Designing a minibinder for the UPF0102 protein EDD77_10779 from Eubacteriales

Target sequence: MNTQDTGRRGEAAAARYYMNRGYKLLDHNYKTRQGELDLVLQKGELVVIAEVKTRAENAWYRPQEAVTRAKQRRILLAAQSYLQTNGLLEKMIRFDVVEALTLPQGGFAIHCIRDAFQA

Starting binder sequence: MIIKLRKGESLFIFDDDVDVVLEVVESTDKFIKFRRDGELHVVPARDFPKFLKKLLEEKKKKKKKR

The predicted pose of the binder on its target:
Amino acid sequence: MNTQDTGRRGEAAAARYYMNRGYKLLDHNYKTRQGELDLVLQKGELVVIAEVKTRAENAWYRPQEAVTRAKQRRILLAAQSYLQTNGLLEKMIRFDVVEALTLPQGGFAIHCIRDAFQA
Amino acid sequence: MIIKLRKGESLFIFDDDVDVVLEVVESTDKFIKFRRDGELHVVPARDFPKFLKKLLEEKKKKKKKR
């Protein structure tokens, strides 16, 4: 299993986490010239933009790394583009960071850091 | 355990079409205390990922019996 496949599965696991909590998945892997969004979700009047960080099994014992300010800016620009294009600018927006941690012999643990940064 | 798990957070564990949800009660560098199905568990932080996988495997076995 290569790194790209693991990351794709981590994003799917994160999406399942949100859908189990009543969110609707609006889009995934939305890309612009300025940045990209991993997951776009909605529950009622709340739109969540989730950055998914898939971490290998040994990452359970290493320090977490914050999303850099440069990455945050790129996410914010891509989110603005998405919200404008899809008529969602008037919704409440929350930016989450979701850690998809691999388990021994397969599977994921999802740790959601809600409201990890703001516009 | 280096992952910051906060009191009251739910940890979602998933493999294939089986999942388990845990409510974190306390998390330190040495142990994770959590609640599952009303029962309190304490697991060494170092062993937590293996314990989570064990929970999924137990649920898979119960699902196959149906």
């Amino acid at each position: 299993m290569n790194t790209q496949d693991t990351g794709r599965r981590g994003e799917a696991a994160a999406a399942r986490y949100y859908m189990n909590r009543g969110y609707k998945l609006l889009d995934h892997n939305y890309k612009t010239r300025q940045g990209e969004l991993d997951l776009v979700l909605q529950k009622g009047e709340l739109v969540v933009i989730a950055e998914v960080k898939t971490r290998a099994e040994n990452a359970w014992y290493r320090p977490q790394e914050a999303v850099t300010r440069a990455k945050q800016r790129r996410i914010l620009l891509a989110a603005q583009s998405y919200l404008q294009t899809n008529g969602l600018l008037e919704k409440m927006i929350r930016f989450d960071v979701v850690e998809a941690l691999t388990l021994p012999q397969g599977g994921f643990a999802i740790h959601c850091i809600r409201d990890a940064f703001q516009a | 355990m280096i992952i910051k798990l906060r009191k009251g957070e739910s940890l979602f564990i998933f493999d294939d079409d089986v999942d388990v949800v845990l409510e974190v009660v306390e998390s330190t560098d040495k142990f994770i205390k959590f609640r599952r199905d009303g029962e309190l568990h304490v697991v060494p932080a170092r062993d937590f990922p293996k314990f989570l996988k064990k929970l999924l495997e137990e649920k898979k076995k119960k699902k196959k019996k149906r």

All structures and binding outcomes here are computer predictions, with nothing measured at the bench.

1. If we swap the binder's lysine 4 to alanine, does it lose grip on the target? Yes, its predicted grip loosens. Lys4, in a loop, hydrogen-bonds through its backbone to the target's His111, whereas the variant cannot be placed with confidence. Alanine has the same backbone, so that bond does not explain the loss. We keep the starting design.

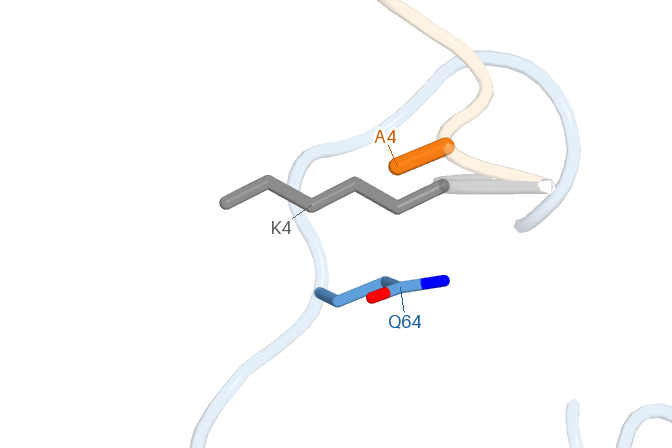
Lysine 4 to alanine, laid onto the earlier pose near the target's Gln64, with the old side chain gray, the new one orange and target residues blue. Here and below, any dashes link polar atoms that lie close in one sampled model; the description keeps to bonds found in a majority of the models.

2. Does swapping phenylalanine 48 to leucine and proline 49 to lysine compromise binding? Yes, predicted binding suffers, and both are dropped. In the binder's helix, both original residues rest against the target's Trp60, and Pro49 also meets its Pro104. The variant has no reliable placement. Losing an aromatic ring or adding a charge could each disturb this nonpolar patch.

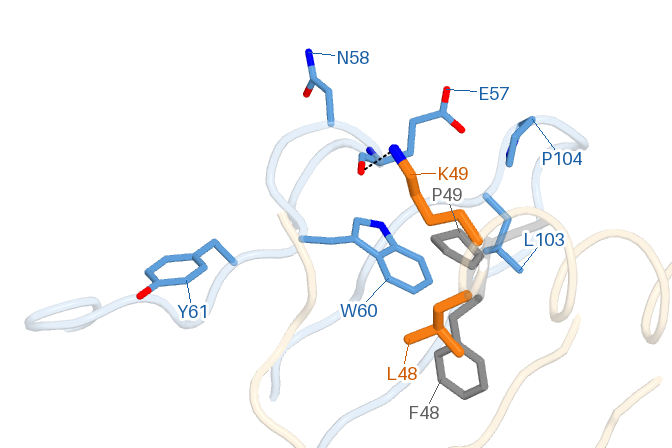
Phenylalanine 48 to leucine and proline 49 to lysine, near the target's Trp60 and Pro104.

3. Should we expect lysine 50 to isoleucine with lysine 53 to phenylalanine to boost binding? No, expect a decline, so neither stays. Lys50 only grazes the target's Pro104, but Lys53 hydrogen-bonds to the backbone of its Gln105 and Gly106. The variant's position is uncertain. Phenylalanine's side chain cannot make such bonds, a plausible cause, though isoleucine may contribute.

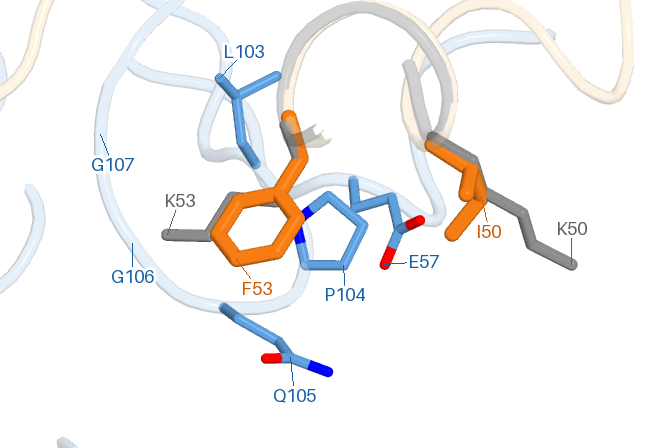
Lysine 50 to isoleucine and lysine 53 to phenylalanine, near the target's Pro104, Gln105 and Gly106.

4. Would phenylalanine 12 to alanine loosen the binder's hold? Yes, the modelled hold weakens, and Phe12 stays. It sits in the binder's first strand, pairing backbones with the target's Ile110 while its ring lies against that residue and Tyr17. With alanine, no dependable complex emerges. A methyl group probably covers too little of this hydrophobic surface.

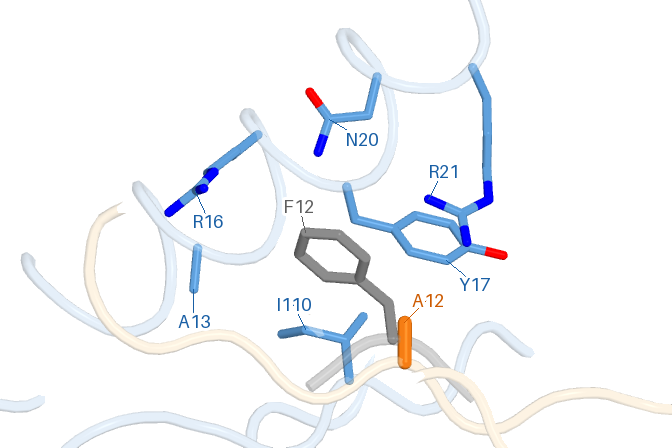
Phenylalanine 12 to alanine, near the target's Tyr17 and Ile110.

5. Is binding compromised by aspartate 15 to alanine with lysine 53 to threonine? No, predicted binding is about the same, and the starting design stands. Asp15 lies against the target's Gly107, which alanine merely brushes, along with Gly106. Thr53 gives up lysine's hydrogen bonds but leans on the target's Gln105. Those bonds appear dispensable here, unless the two swaps offset each other.

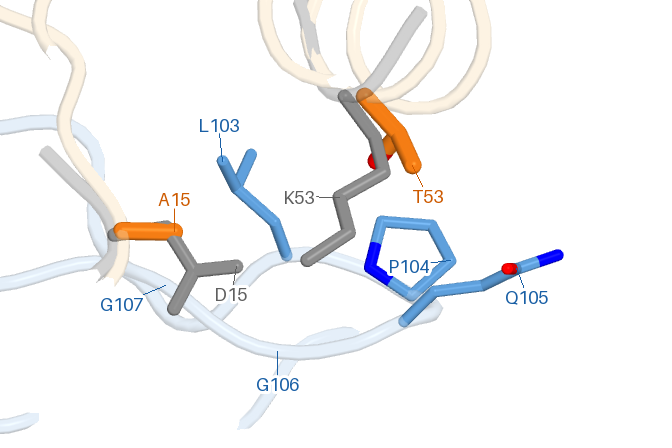
Aspartate 15 to alanine and lysine 53 to threonine, near the target's Gln105, Gly106 and Gly107.

6. Should phenylalanine 14 to tyrosine boost binding? Yes, a large boost is predicted, making this the best design so far. Like phenylalanine, Tyr14 nestles against the target's Ala13 and Arg16 and pairs backbones with its Phe108. It adds a hydrogen bond to Arg16, while the binder's Ile3 leaves the target's His111. A ring with a polar tip plausibly suits arginine's mix of hydrocarbon and charge, though that one bond need not explain the gain.

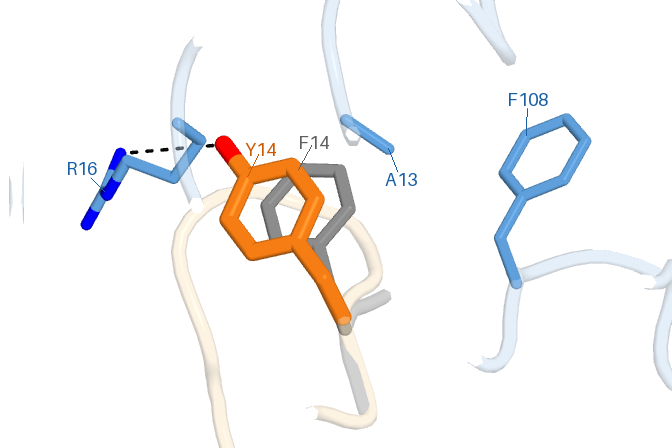
Phenylalanine 14 to tyrosine, near the target's Ala13, Arg16 and Phe108.

7. With aspartate 15 to proline and leucine 52 to valine, does the binder lose grip? Yes, its predicted grip loosens sharply, and both are discarded. Asp15 adjoins the target's Gly107, and Leu52 reaches from the helix to its Trp60 and Leu103. The variant cannot be positioned reliably. Proline may distort the strand beside Tyr14, or valine may fall short of leucine's partners.

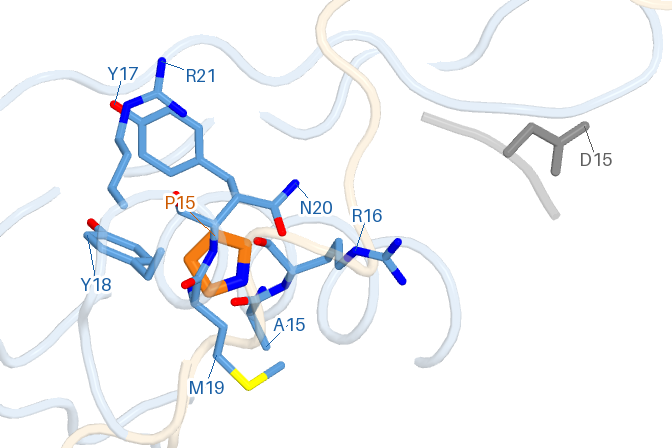
Aspartate 15 to proline, laid onto the earlier pose, with the target's Ala15 through Arg21.

8. Do leucine 11 to proline and aspartate 15 to valine compromise binding? Yes, severely in the prediction, so neither is kept. Leu11 lies against the target's Ala109 and His111, and Asp15 against its Gly107. The variant finds no convincing fit. Proline lacks a backbone NH and could disrupt the strand just before Phe12, but valine's share is unknown.

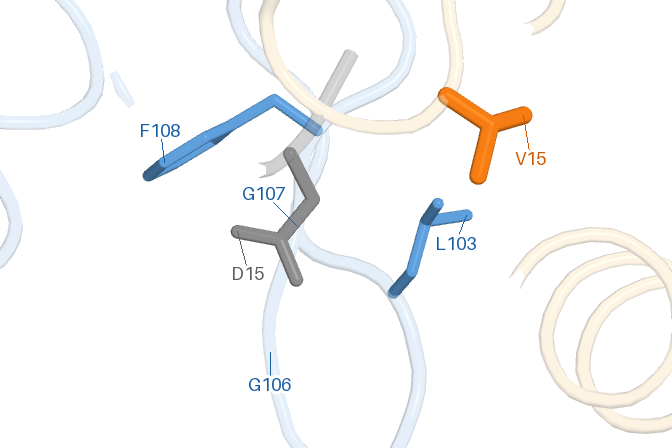
Aspartate 15 to valine, laid onto the earlier pose near the target's Gly106, Gly107 and Phe108.

9. Can we expect a boost from lysine 4 to asparagine with lysine 53 to serine? Yes, a boost is predicted, and both join the best design so far. Asn4 skims the target's Gln64 and His111, as Lys4 by now does. Ser53 keeps the contact and backbone hydrogen bond with the target's Gln105 but loses the bond to Gly106. The target's Arg16 also loses its hydrogen bond with Tyr14 and a salt bridge with the binder's Asp17. These contacts do not explain the gain, and neither swap can claim it alone.

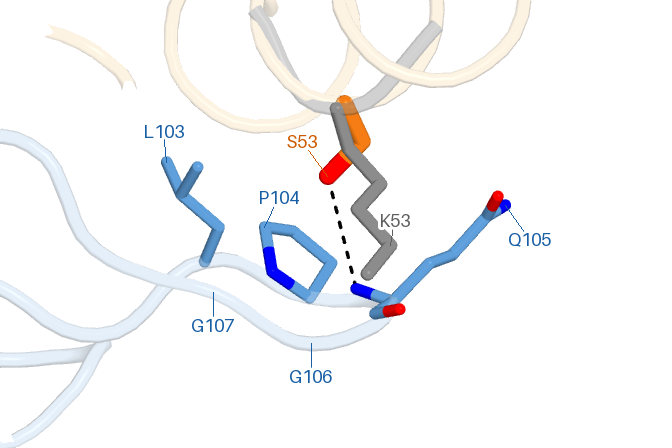
Lysine 53 to serine, near the target's Gln105 and Gly106.

10. Would asparagine 4 to threonine with proline 49 to leucine cost the binder grip? Yes, its computed grip loosens, and we drop both. Thr4 gains a backbone hydrogen bond to the target's His111, Leu49 keeps proline's partners Trp60 and Pro104, and Asp17's salt bridge returns. The contacts leave the decline unexplained, although proline's compact, rigid ring might suit this spot better.

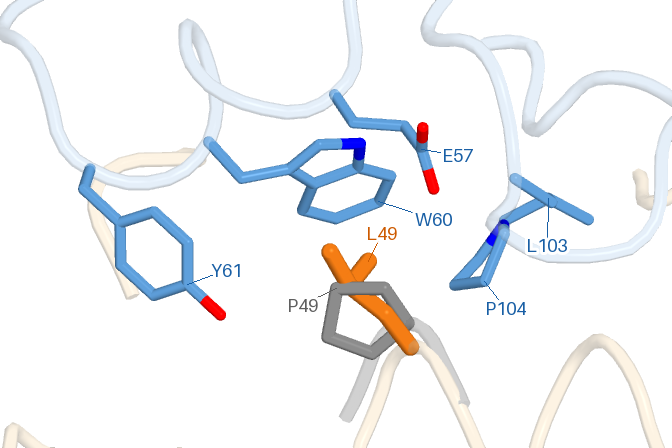
Proline 49 to leucine, near the target's Trp60 and Pro104.

11. Does changing tyrosine 14 back to phenylalanine compromise binding? Yes, predicted binding falls steeply, so Tyr14 stays. Either ring meets the target's Ala13 and Arg16, backbone pairing with Phe108 persists, and phenylalanine even brings back Asp17's salt bridge. Together with round 6, this singles out the hydroxyl as important. The contacts do not reveal why, since Tyr14 has already lost its hydrogen bond to Arg16.

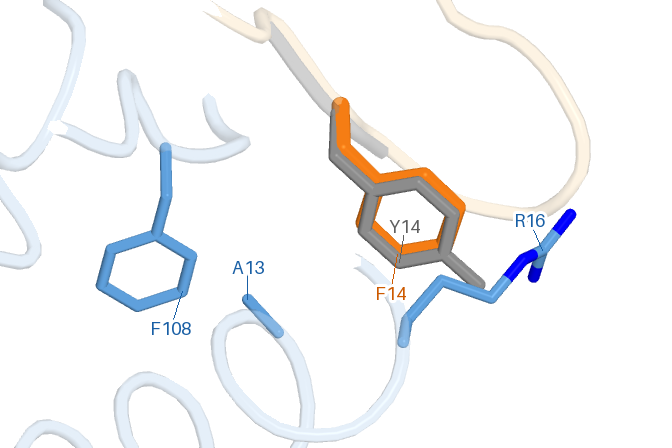
Tyrosine 14 to phenylalanine, near the target's Ala13, Arg16 and Phe108.

12. Should aspartate 15 to glycine with lysine 50 to serine boost binding? No, expect a decline, and neither is retained. Gly15 has less contact with the target's Gly107, while Ser50 grazes its Pro104 as lysine does. The binder's Leu11 leaves the target's Ala109 and His111, though Ile3, Asp17 and Asp19 gain contacts. Glycine's flexibility may loosen the strand, but its effect is not isolated.

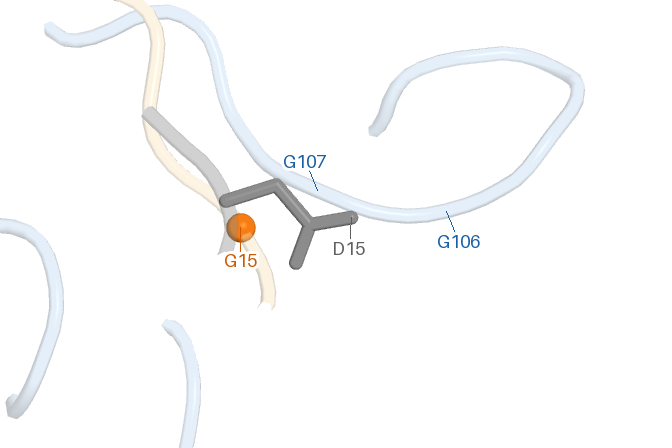
Aspartate 15 to glycine, near the target's Gly106 and Gly107.

13. If we swap proline 49 to phenylalanine and lysine 50 to glutamate, does the grip slacken? Yes, a looser grip is predicted, so both are set aside. Phe49 still meets the target's Trp60 and Pro104, while Glu50 makes no lasting contact. Leu52 loses Trp60, and Leu11 trades the target's His111 for it. The bulkier ring may rearrange this patch at a cost that new polar contacts from Asp17 and Asp19 fail to repay.

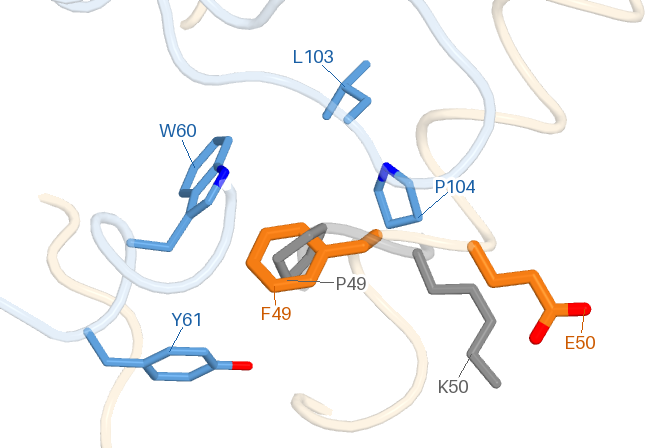
Proline 49 to phenylalanine and lysine 50 to glutamate, near the target's Trp60 and Pro104.

14. Is binding compromised by serine 10 to threonine with isoleucine 13 to valine? No, predicted binding strengthens, and this becomes the best design so far. Thr10, like serine, just brushes the target's Ile110. Ile13 presses on the target's Ala109, whereas Val13 lightly touches Leu103, Phe108 and Ala109. The contacts offer no clear cause. Threonine favors strands more than serine does, and valine may fit more easily, so either could help.

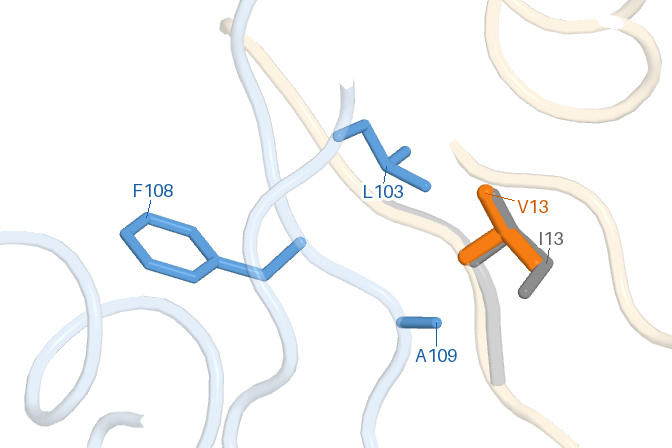
Isoleucine 13 to valine, near the target's Leu103, Phe108 and Ala109.

15. Should we expect methionine 1 to alanine with glutamate 9 to tyrosine to boost binding? No, expect little change, so neither is adopted. Ala1 loses methionine's faint contacts around the target's Trp60. Tyr9 trades glutamate's hydrogen bond to the target's His111 for contact with its Cys112. The binder's Arg6 now engages His111 and its Ile2 meets the target's Tyr61, perhaps compensating.

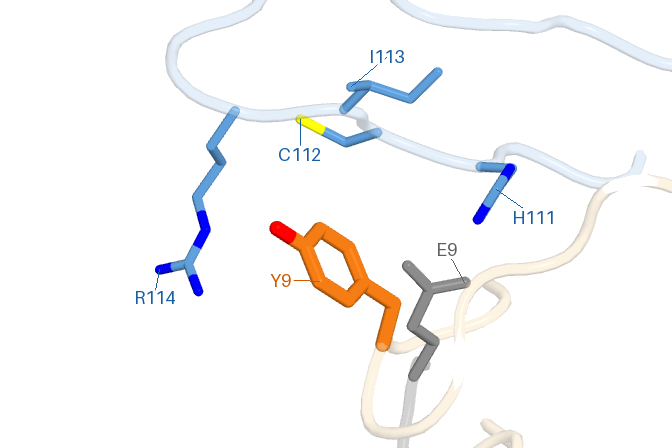
Glutamate 9 to tyrosine, near the target's His111 and Cys112.

16. Would alanine 45 to valine weaken the grip? No, the modelled grip stays about the same, and Ala45 remains. Either side chain at this helix position only skims the target's Tyr61, so the added bulk seems to find little to hold.

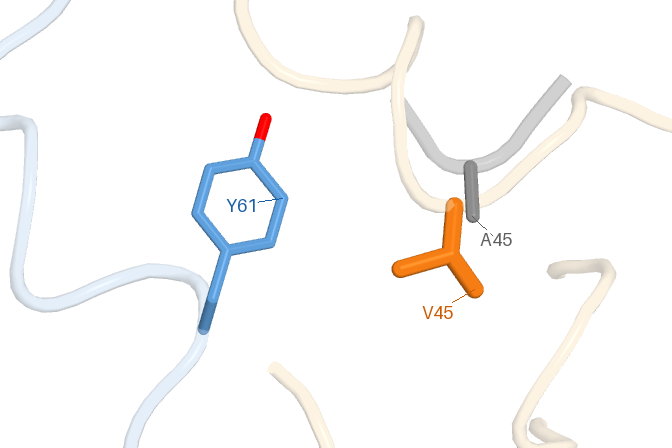
Alanine 45 to valine, near the target's Tyr61.

17. Does leucine 11 to arginine compromise binding? Yes, predicted binding drops heavily, and Leu11 stays. Leucine covers the target's Ala109 and His111, while the arginine variant has no trustworthy placement. A long, charged side chain is probably hard to accommodate where the two strands meet.

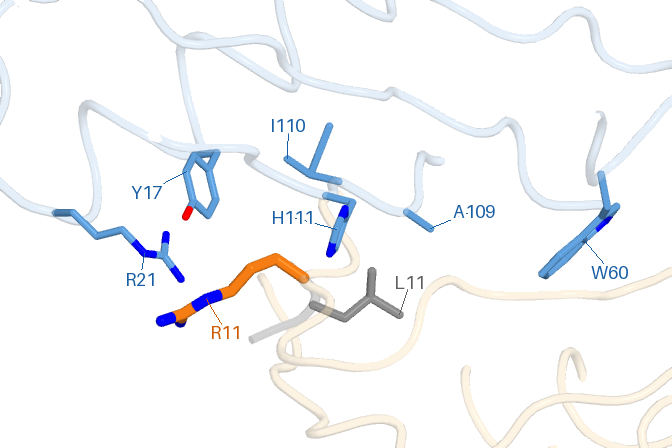
Leucine 11 to arginine, near the target's Ala109 and His111.

18. Is a boost likely from isoleucine 3 to valine with valine 20 to isoleucine? No, predicted binding hardly moves, and neither is carried forward. Ile3 grazes the target's Arg62, whereas Val3 rests against its Trp60 and forms a backbone hydrogen bond with it. The binder's Ile2 gains the target's Tyr61, and position 20 makes no stable contact either way. Extra contacts from this loop seem to count for little.

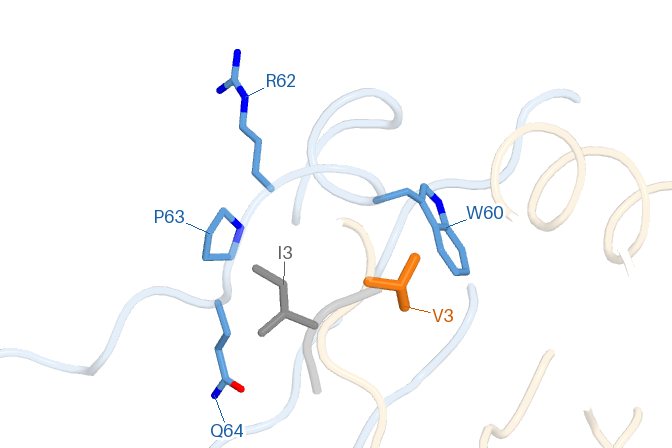
Isoleucine 3 to valine, near the target's Trp60 and Arg62.

19. Would the binder lose grip with arginine 6 to lysine and valine 21 to threonine? No, its predicted grip is essentially unchanged, and we keep neither. Position 6 makes no persistent contact with either side chain. In the second strand, Thr21 adds only a glancing touch on the target's Arg21. Both positions appear peripheral.

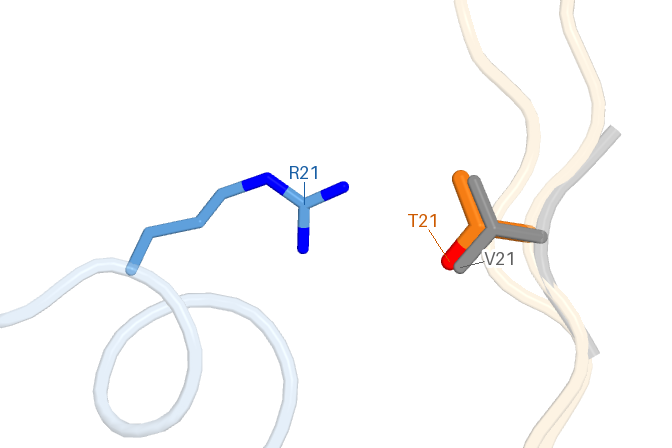
Valine 21 to threonine, near the target's Arg21.

The best design overall comes from round 14 and is predicted to bind far better than the start, with a confidently modelled interface. It carries lysine 4 to asparagine, serine 10 to threonine, isoleucine 13 to valine, phenylalanine 14 to tyrosine and lysine 53 to serine.

Final binder sequence: MIINLRKGETLFVYDDDVDVVLEVVESTDKFIKFRRDGELHVVPARDFPKFLSKLLEEKKKKKKKR

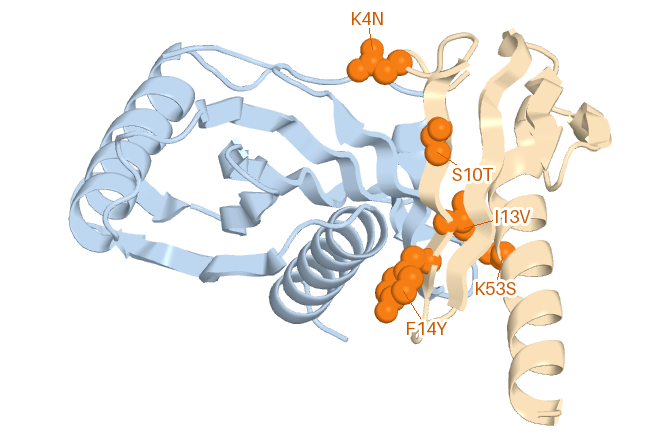
The final complex, with the target pale blue, the binder pale orange and side chains that differ from the start as orange spheres.

The predictions favor a binder strand that pairs with the target's Phe108 and Ile110. Along it, they favor a hydrophobic Leu11 against the target's Ala109 and His111, an aromatic Phe12 against its Arg16, Tyr17, Asn20 and Ile110, and above all Tyr14, hydroxyl included, against its Ala13 and Arg16.

On the binder's helix, they favor nonpolar Phe48, Pro49 and Leu52 around the target's Trp60, and small, polar Ser53 beside its Gln105. That evidence comes from paired swaps, as does the support for Asn4, Thr10 and Val13.

The predictions argue against arginine at binder position 11, alanine at 4 or 12, and phenylalanine at 14. Less certainly, they discourage proline within the strand, glycine or valine at 15, and larger side chains at 49. Extra contacts alone are a poor guide, since several designs regain a salt bridge to the target's Arg16 and are still predicted to bind less well.